# Side-chain swaps in a minibinder for a PRELI/MSF1 domain protein

The target is a PRELI/MSF1 domain-containing protein from Stentor coeruleus.

Target sequence: MTERTFEISYNFERPWDLVCRAYLAKYPHPLLSHVETLDTLERYVDDNGCLVTCRVMTSSFLKFSSVAGFEQSVIDPINKTIYLNSNNLSHRNLNSSNEICRYSVVDDKTTLYTLSYKINVAPGLGLLIGPLINTIKGNFNKGIQVLEEIMRNRFGGPLLQTS

Starting binder: MLRAMRLIVETFRSPPGSEKFEESLKELKEIYEKEKNKYKKLVLAFFIRKSEEYRAGKFGYDSEEHKRMLRRLERVLKVMEKQ

Co-folded model of the target and the binder:
């Protein structure tokens, strides 16, 4: 079996509202260059007041290849959650992958960011699982750095705090 | 998902309501009905709904919105076919 499931998390010492604003400003960013294309196919506010976004993306995989993904995200401002569900559309070398991310309120000063990942590589390609997990963890850390930069640099200055 | 993406692209390449459009969408719906994986089923459901919106004229054939959708889907398919 060439399947791996793992979870990782990080506590932002930031209120959820601030993390959510940074999340919405996340792309494009130089640290996220592994995301080669990111196209919003649809974005709307549903009957519950949640912002629903569906995107397709292409990303670098192990430096030498690109993969295609589909992401649905739901931002619920009442319950203060961001939910992302991403699925691999390419599966010759990567049979399937599912990524669930959440940004949840812990308290009025802390936001929990979690990632749950399930990966299947093609039969005979079990040696790719280690490098793939390292890439996913690296990208998780880059995402954290980007959001912290945005919250520090774009929302902390007088010009970034208007409108 | 490669076969499904080919059908999705073919659906948006076709004028709404044309024979090719209806054939491609019918096959895509058959894939959806047989799909057991809940996450793949959600992806398929999204594109079936977009195809129905396209049929209903929510965005027009050859409009800027239609051209963008098709271009984006063709890019995704190209990456998937290179796997």
């Amino acid at each position: 079996m060439t399947e791996r499931t793992f979870e990782i998390s990080y506590n932002f010492e930031r209120p959820w509202d601030l993390v959510c604003r940074a999340y919405l400003a996340k792309y494009p960013h130089p640290l996220l260059s592994h995301v080669e294309t990111l196209d919003t196919l649809e974005r709307y506010v549903d009957d519950n007041g949640c912002l629903v976004t569906c995107r397709v993306m292409t990303s670098s995989f192990l430096k030498f290849s690109s993969v295609a993904g589909f992401e649905q995200s739901v931002i619920d401002p009442i319950n203060k959650t961001i939910y992302l569900n991403s699925n691999n559309l390419s599966h010759r070398n990567l049979n399937s992958s599912n990524e669930i991310c959440r940004y949840s309120v812990v308290d009025d000063k802390t936001t929990l960011y979690t990632l749950s990942y399930k990966i299947n590589v093609a039969p005979g390609l079990g040696l790719l699982i280690g490098p793939l997990i390292n890439t996913i963890k690296g990208n998780f850390n880059k995402g954290i750095q980007v959001l912290e930069e945005i919250m520090r640099n774009r929302f902390g200055g007088p010009l970034l705090q208007t409108s | 998902m490669l076969r499904a993406m080919r059908l999705i692209v073919e659906t948006f390449r076709s004028p709404p309501g044309s024979e090719k459009f209806e054939e491609s969408l019918k096959e895509l719906k058959e894939i959806y009905e047989k799909e057991k994986n809940k996450y793949k089923k959600l992806v398929l459901a999204f594109f079936i709904r977009k195809s129905e919106e396209y049929r209903a004229g929510k965005f027009g054939y050859d409009s800027e919105e239609h051209k963008r959708m098709l271009r984006r889907l063709e890019r995704v398919l190209k990456v998937m076919e290179k796997q």

All structures and binding outcomes here are computed predictions, and none comes from an assay.

## M1F + R75Q

The binder's Met1 rests on target Leu89, while its Arg75 lies against target Thr37 and forms a salt bridge with Asp39. Our model suggests that M1F + R75Q severely hinders recognition of the target. No reliable bound structure emerges. Glutamine cannot keep the charge pair, a plausible cause, but the rigid ring at position 1 may also contribute.

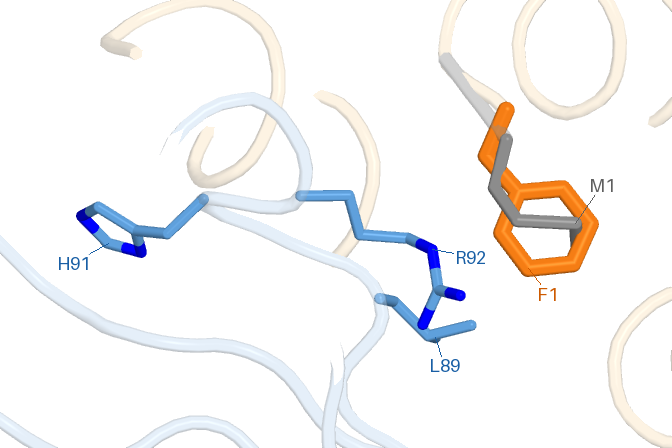
M1F near target Leu89, His91 and Arg92, with the old side chain gray, the new one orange and target residues blue. Only one of the repeated predictions is pictured each time, with dashes for its possible hydrogen bonds; only those that persist from model to model count as bonds in the text.

## R75E + V79T

Binder Arg75 pairs with target Asp39, and Val79 sits against target Thr58, Ser66 and Val67. With R75E + V79T, the binder is predicted to bind much more loosely. Glu75 finds no lasting partner, Thr79 loses Val67, and binder Arg72 comes off target Leu41. The new carboxylate is probably repelled by Asp39.

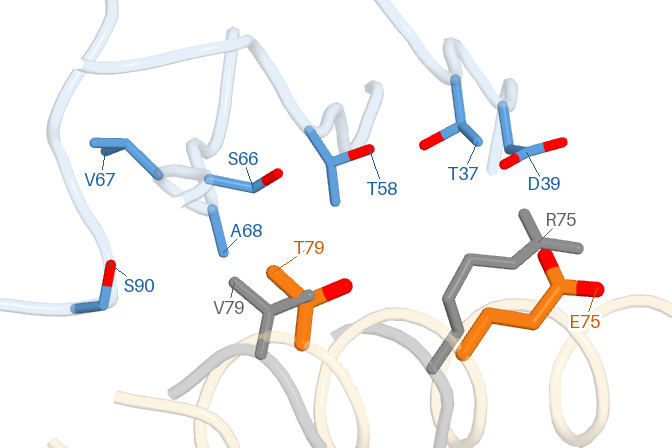
V79T and R75E with target Thr37, Asp39, Thr58, Ser66 and Val67.

## R49K + R75E

Binder Arg49 and Arg75 form salt bridges with target Glu42 and Asp39, respectively. Carrying R49K + R75E, the binder is expected to bind far worse than the parent sequence. Lys49 keeps its bridge, whereas Glu75 again makes no stable contact. Two poor candidates now share this charge reversal, making it the likely culprit.

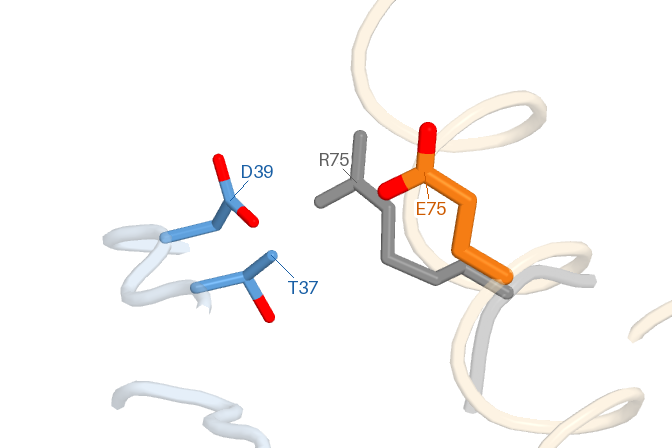
R75E beside target Thr37 and Asp39.

## L42Y + V76A + M80F

Binder Leu42 grazes target Asn85, Val76 meets Val56, and Met80 meets Leu89. The complex bearing L42Y + V76A + M80F is likely far looser than that of the parent sequence. The model cannot place this binder with confidence. Alanine may leave a gap and the two rings may crowd the interface, but the effects cannot be separated.

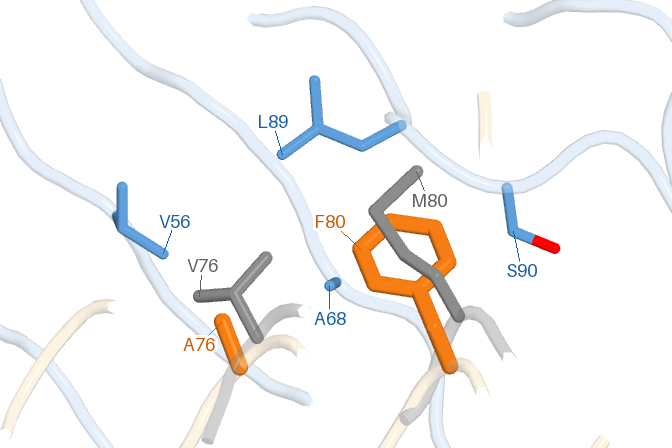
M80F and V76A among target Val56, Ala68, Leu89 and Ser90.

## Y39P + K50G

In the binder's third helix, Tyr39 covers target Asn85, Asn87 and Asn98, and Lys50 pairs with Glu42. Y39P + K50G gives a large loss in predicted affinity, and no dependable docking arrangement. Besides removing contacting side chains, proline and glycine may both destabilize the helix.

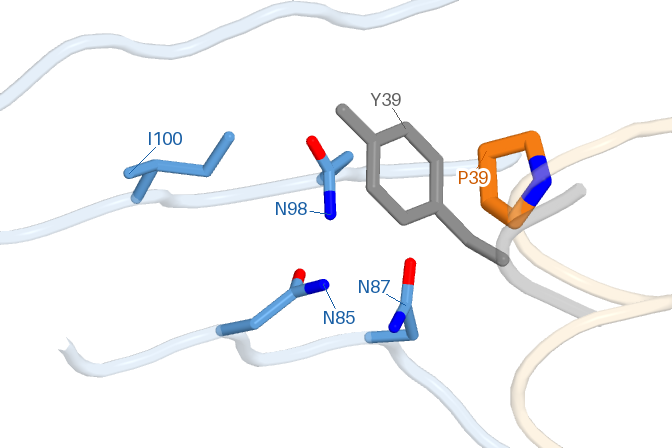
Y39P facing target Asn85, Asn87 and Asn98.

## M69F + R75K

In the binder's fourth helix, Met69 touches target Leu41, and Arg75 engages Thr37 and Asp39. Modelled with the target, M69F + R75K appears to be a stronger binder, and it becomes the parent sequence.

Phe69 still meets Leu41, and Lys75 keeps both partners and the salt bridge. Binder Leu73 now also reaches Leu41, and Leu2 reaches target His91. Fuller hydrophobic cover of Leu41, with the charge pair intact, could explain the gain.

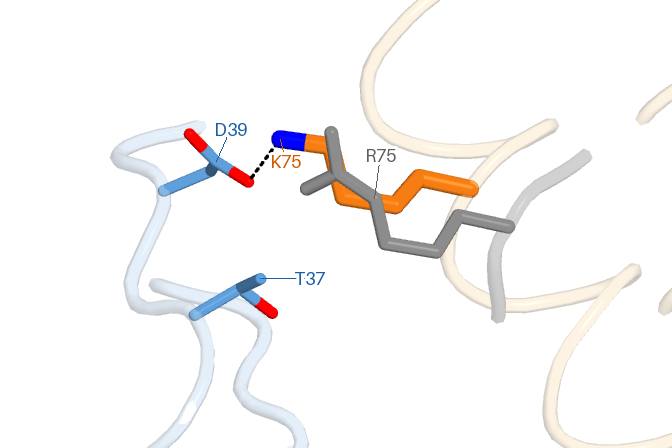
R75K beside target Thr37 and Asp39.

## L2N + F69M

Binder Leu2 leans on target His91, and Phe69 on Leu41. Our model suggests that L2N + F69M greatly impairs recognition of the target. Asn2 hydrogen-bonds to target Ser90, but Met69 only brushes Leu41 and binder Leu73 loses it. This supports a role for the ring at 69, although the swap at position 2 may share the blame.

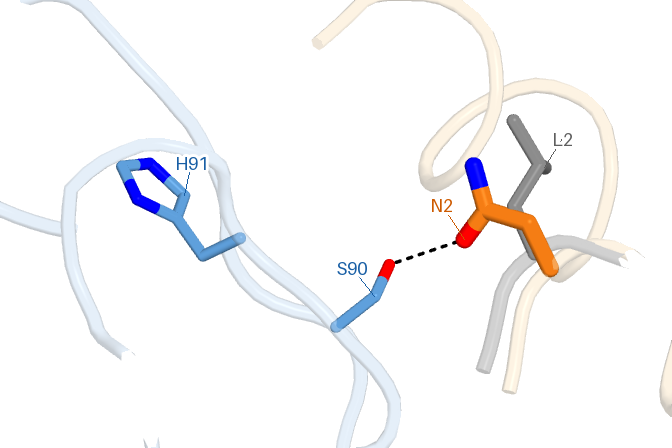
L2N near target Ser90 and His91.

## R72G

Binder Arg72 lies against target Asp39 and Leu41, forms a salt bridge with Asp39, and hydrogen-bonds to the Thr40 backbone. Once R72G is adopted, the binder is predicted to bind more tightly, so this candidate becomes the parent sequence.

Gly72 only skims target Asp39 and Val56, while binder Lys75 now packs against Asp39 in addition to pairing with it. The gain belongs to this single swap, yet the contacts hardly explain it. Perhaps removing a bulky side chain lets the helix settle closer.

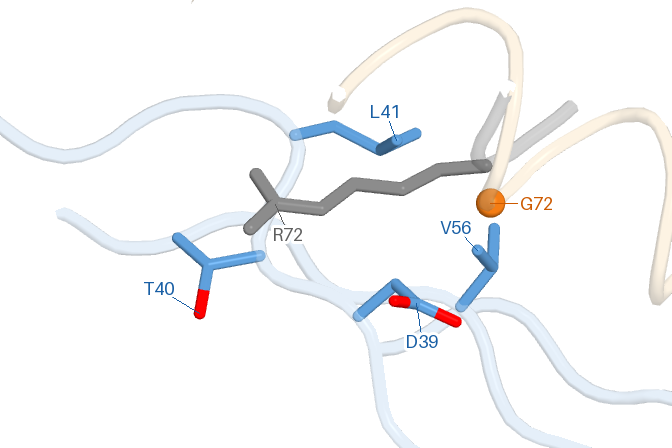
R72G with target Asp39, Thr40, Leu41 and Val56.

## L42E + F69W

Binder Leu42 makes marginal contact with target Asn85, and Phe69 rests on Leu41. Carrying L42E + F69W, the binder is expected to bind worse than the parent sequence. Glu42 of the binder hydrogen-bonds to Asn85, and Trp69 adds a hydrogen bond to the Leu41 backbone. However, Lys75 loses its packing on Asp39, possibly because the larger ring shifts the helix.

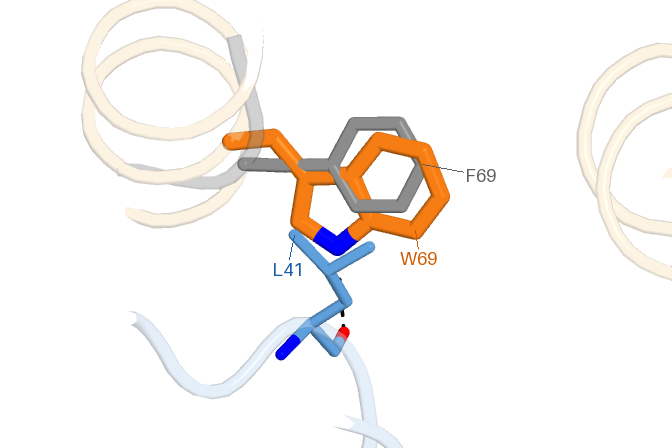
F69W against target Leu41.

## N37D + Y39Q + K40L

Binder Asn37 grazes target Ser96, Tyr39 lies on Asn87 and Asn98, and Lys40 hydrogen-bonds to the Asn95 backbone. The complex bearing N37D + Y39Q + K40L is likely tighter, and all three swaps enter the parent sequence.

Asp37 forms a salt bridge with target Arg92, and Leu40 packs against the same residue. Gln39 keeps the tyrosine's contacts and hydrogen-bonds to Asn85 and Asn87. Elsewhere, binder Val79 gains target Ala68, and Gln83 trades its hydrogen bond to the Ser66 backbone for one to the His91 backbone. Better charge matching around Arg92 and amide pairing with the asparagines may both help, but no swap is tested alone.

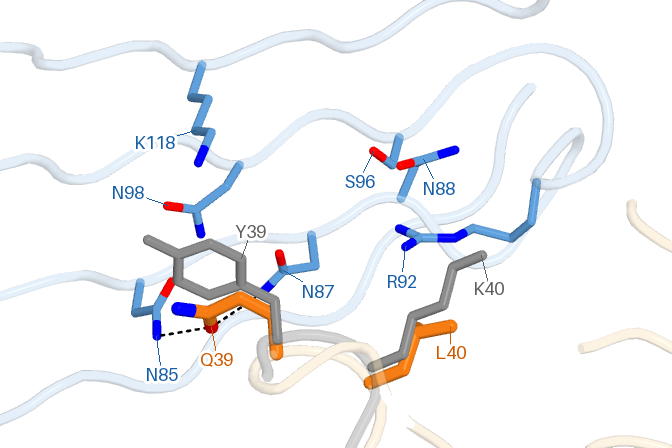
Y39Q and K40L among target Asn85, Asn87, Arg92, Ser96 and Asn98.

## M1I + D37E + F69W

Binder Met1 touches target Leu89 and Arg92, Asp37 pairs with Arg92, and Phe69 covers Leu41. M1I + D37E + F69W gives a loss in predicted affinity. Ile1 and Glu37 preserve their contacts. Trp69 again bonds to the Leu41 backbone, and Lys75 again loses packing on Asp39. The repeat suggests that tryptophan is too large here.

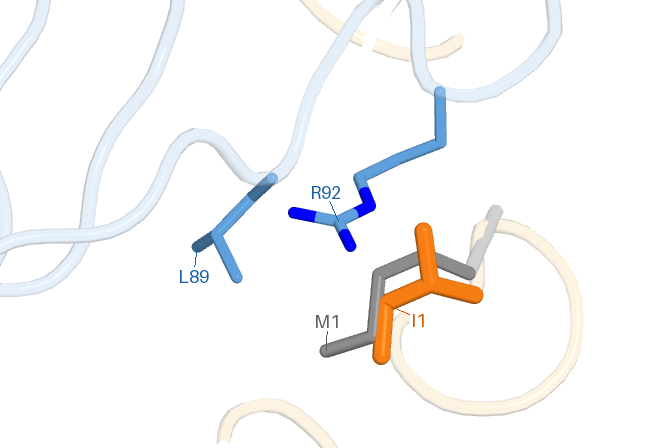
M1I next to target Leu89 and Arg92.

## Q39K + V76E

Binder Gln39 hydrogen-bonds to target Asn85 and Asn87, and Val76 sits on Val56 and Ala68. In the model, Q39K + V76E appears to be a far weaker binder, with no trustworthy bound structure. Burying a carboxylate against nonpolar residues is probably costly, and lysine cannot accept hydrogen bonds as glutamine does.

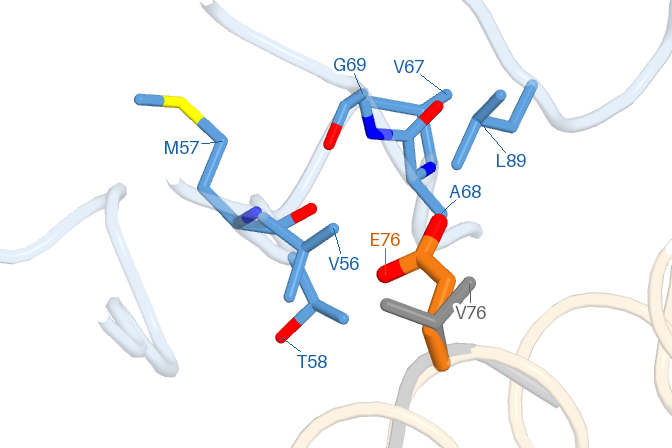
V76E, laid onto the parent sequence's bound structure, near target Val56, Thr58 and Ala68.

## F46S + M80I

Binder Phe46 spans target Leu41, Glu42, Cys54 and Phe70, while Met80 touches Leu89 and Ser90. Our model suggests that F46S + M80I strongly hinders recognition of the target.

Ile80 keeps both partners. Ser46 hydrogen-bonds to Glu42 and still touches Cys54 and Phe70, but loses Leu41. Binder Leu42 and Val43 find new contacts, while Phe47 leaves target Phe70, and Gln39 and Lys50 lose some packing. Removing the central ring probably unsettles the whole patch.

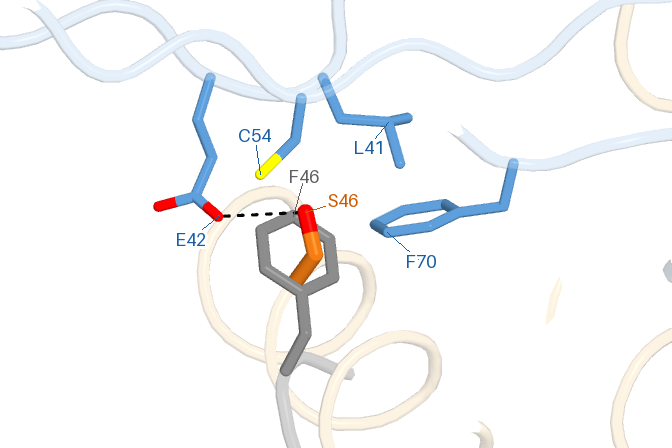
F46S with target Leu41, Glu42, Cys54 and Phe70.

## L40F + Q83R

Binder Leu40 lies on target Arg92, and Gln83 touches Ser90 and His91, bonding to the latter's backbone. With L40F + Q83R, the binder is predicted to bind more loosely. Phe40 stays on Arg92, and Arg83 hydrogen-bonds to Ser65 and His91. Binder Val43 gains target Asn87, but Gln39 loses it, and Val79 loses Ala68. The larger side chains may displace useful contacts nearby.

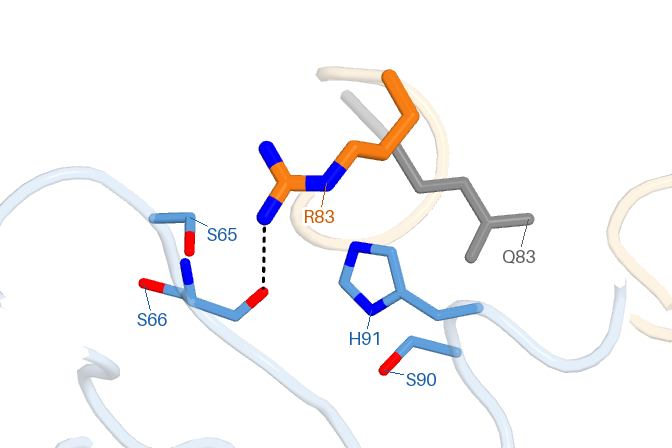
Q83R near target Ser65, Ser66, Ser90 and His91.

## Y32K + K75R + Q83E

Binder Tyr32 has no regular target partner, Lys75 engages target Thr37 and Asp39, and Gln83 meets Ser90 and His91. Carrying Y32K + K75R + Q83E, the binder is expected to bind much like the parent sequence, which is retained.

Lys32 stays clear of the target, and Glu83 reproduces the glutamine's contacts. Arg75 keeps the salt bridge, though packing on Asp39 and Val79's contact with Ala68 are lost. Either positive residue seems acceptable at 75.

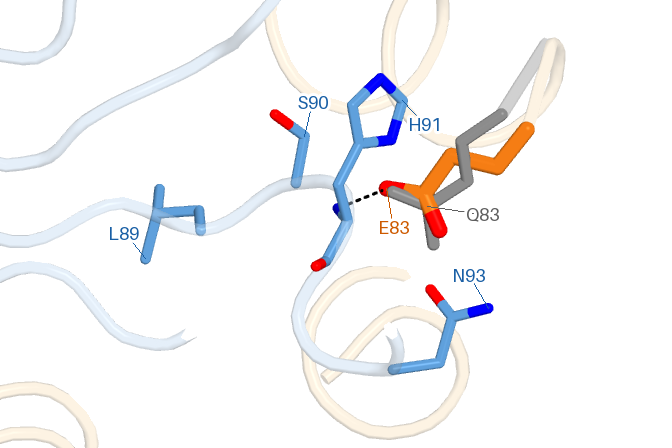
Q83E near target Leu89, Ser90 and His91.

## What the target wants

The best design carries N37D + Y39Q + K40L + M69F + R72G + R75K. It is predicted to bind far better than the starting binder, with a confidently modelled interface.

Final binder: MLRAMRLIVETFRSPPGSEKFEESLKELKEIYEKEKDKQLKLVLAFFIRKSEEYRAGKFGYDSEEHKRFLRGLEKVLKVMEKQ

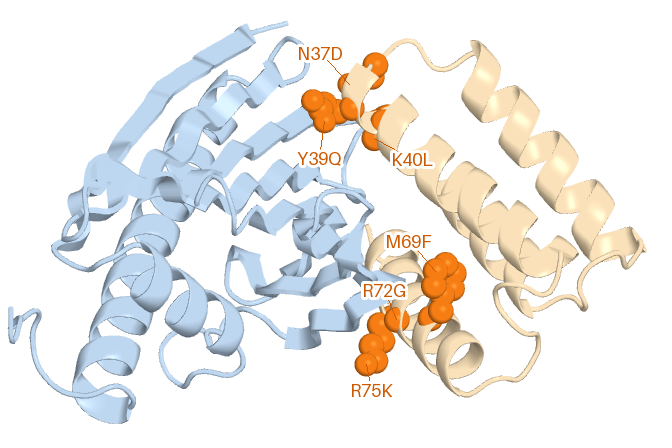
The final complex, with the target pale blue, the binder pale orange and side chains that differ from the start as orange spheres.

The predictions favor hydrophobic cover of target Leu41 and Phe70, supplied by binder Val43, Phe46, Phe47, Phe69 and Leu73. Binder Val76 and Val79 extend it across target Val56, Val67 and Ala68, while Met1 and Met80 rest on Leu89. At position 72, glycine is preferred to arginine.

Around this core, they favor matched charges: lysine or arginine at binder 75 for target Asp39, positive residues at 49 and 50 for Glu42, and Asp37 with Leu40 for Arg92. Binder Gln39 suits the target's asparagines, and glutamine or glutamate at 83 can bond to the His91 backbone.

Judging from combined swaps, the predictions disfavor acids at binder 75 or 76, serine at 46, tryptophan at 69, and proline or lysine at 39. New hydrogen bonds repeatedly fail to improve predicted binding when existing packing is lost.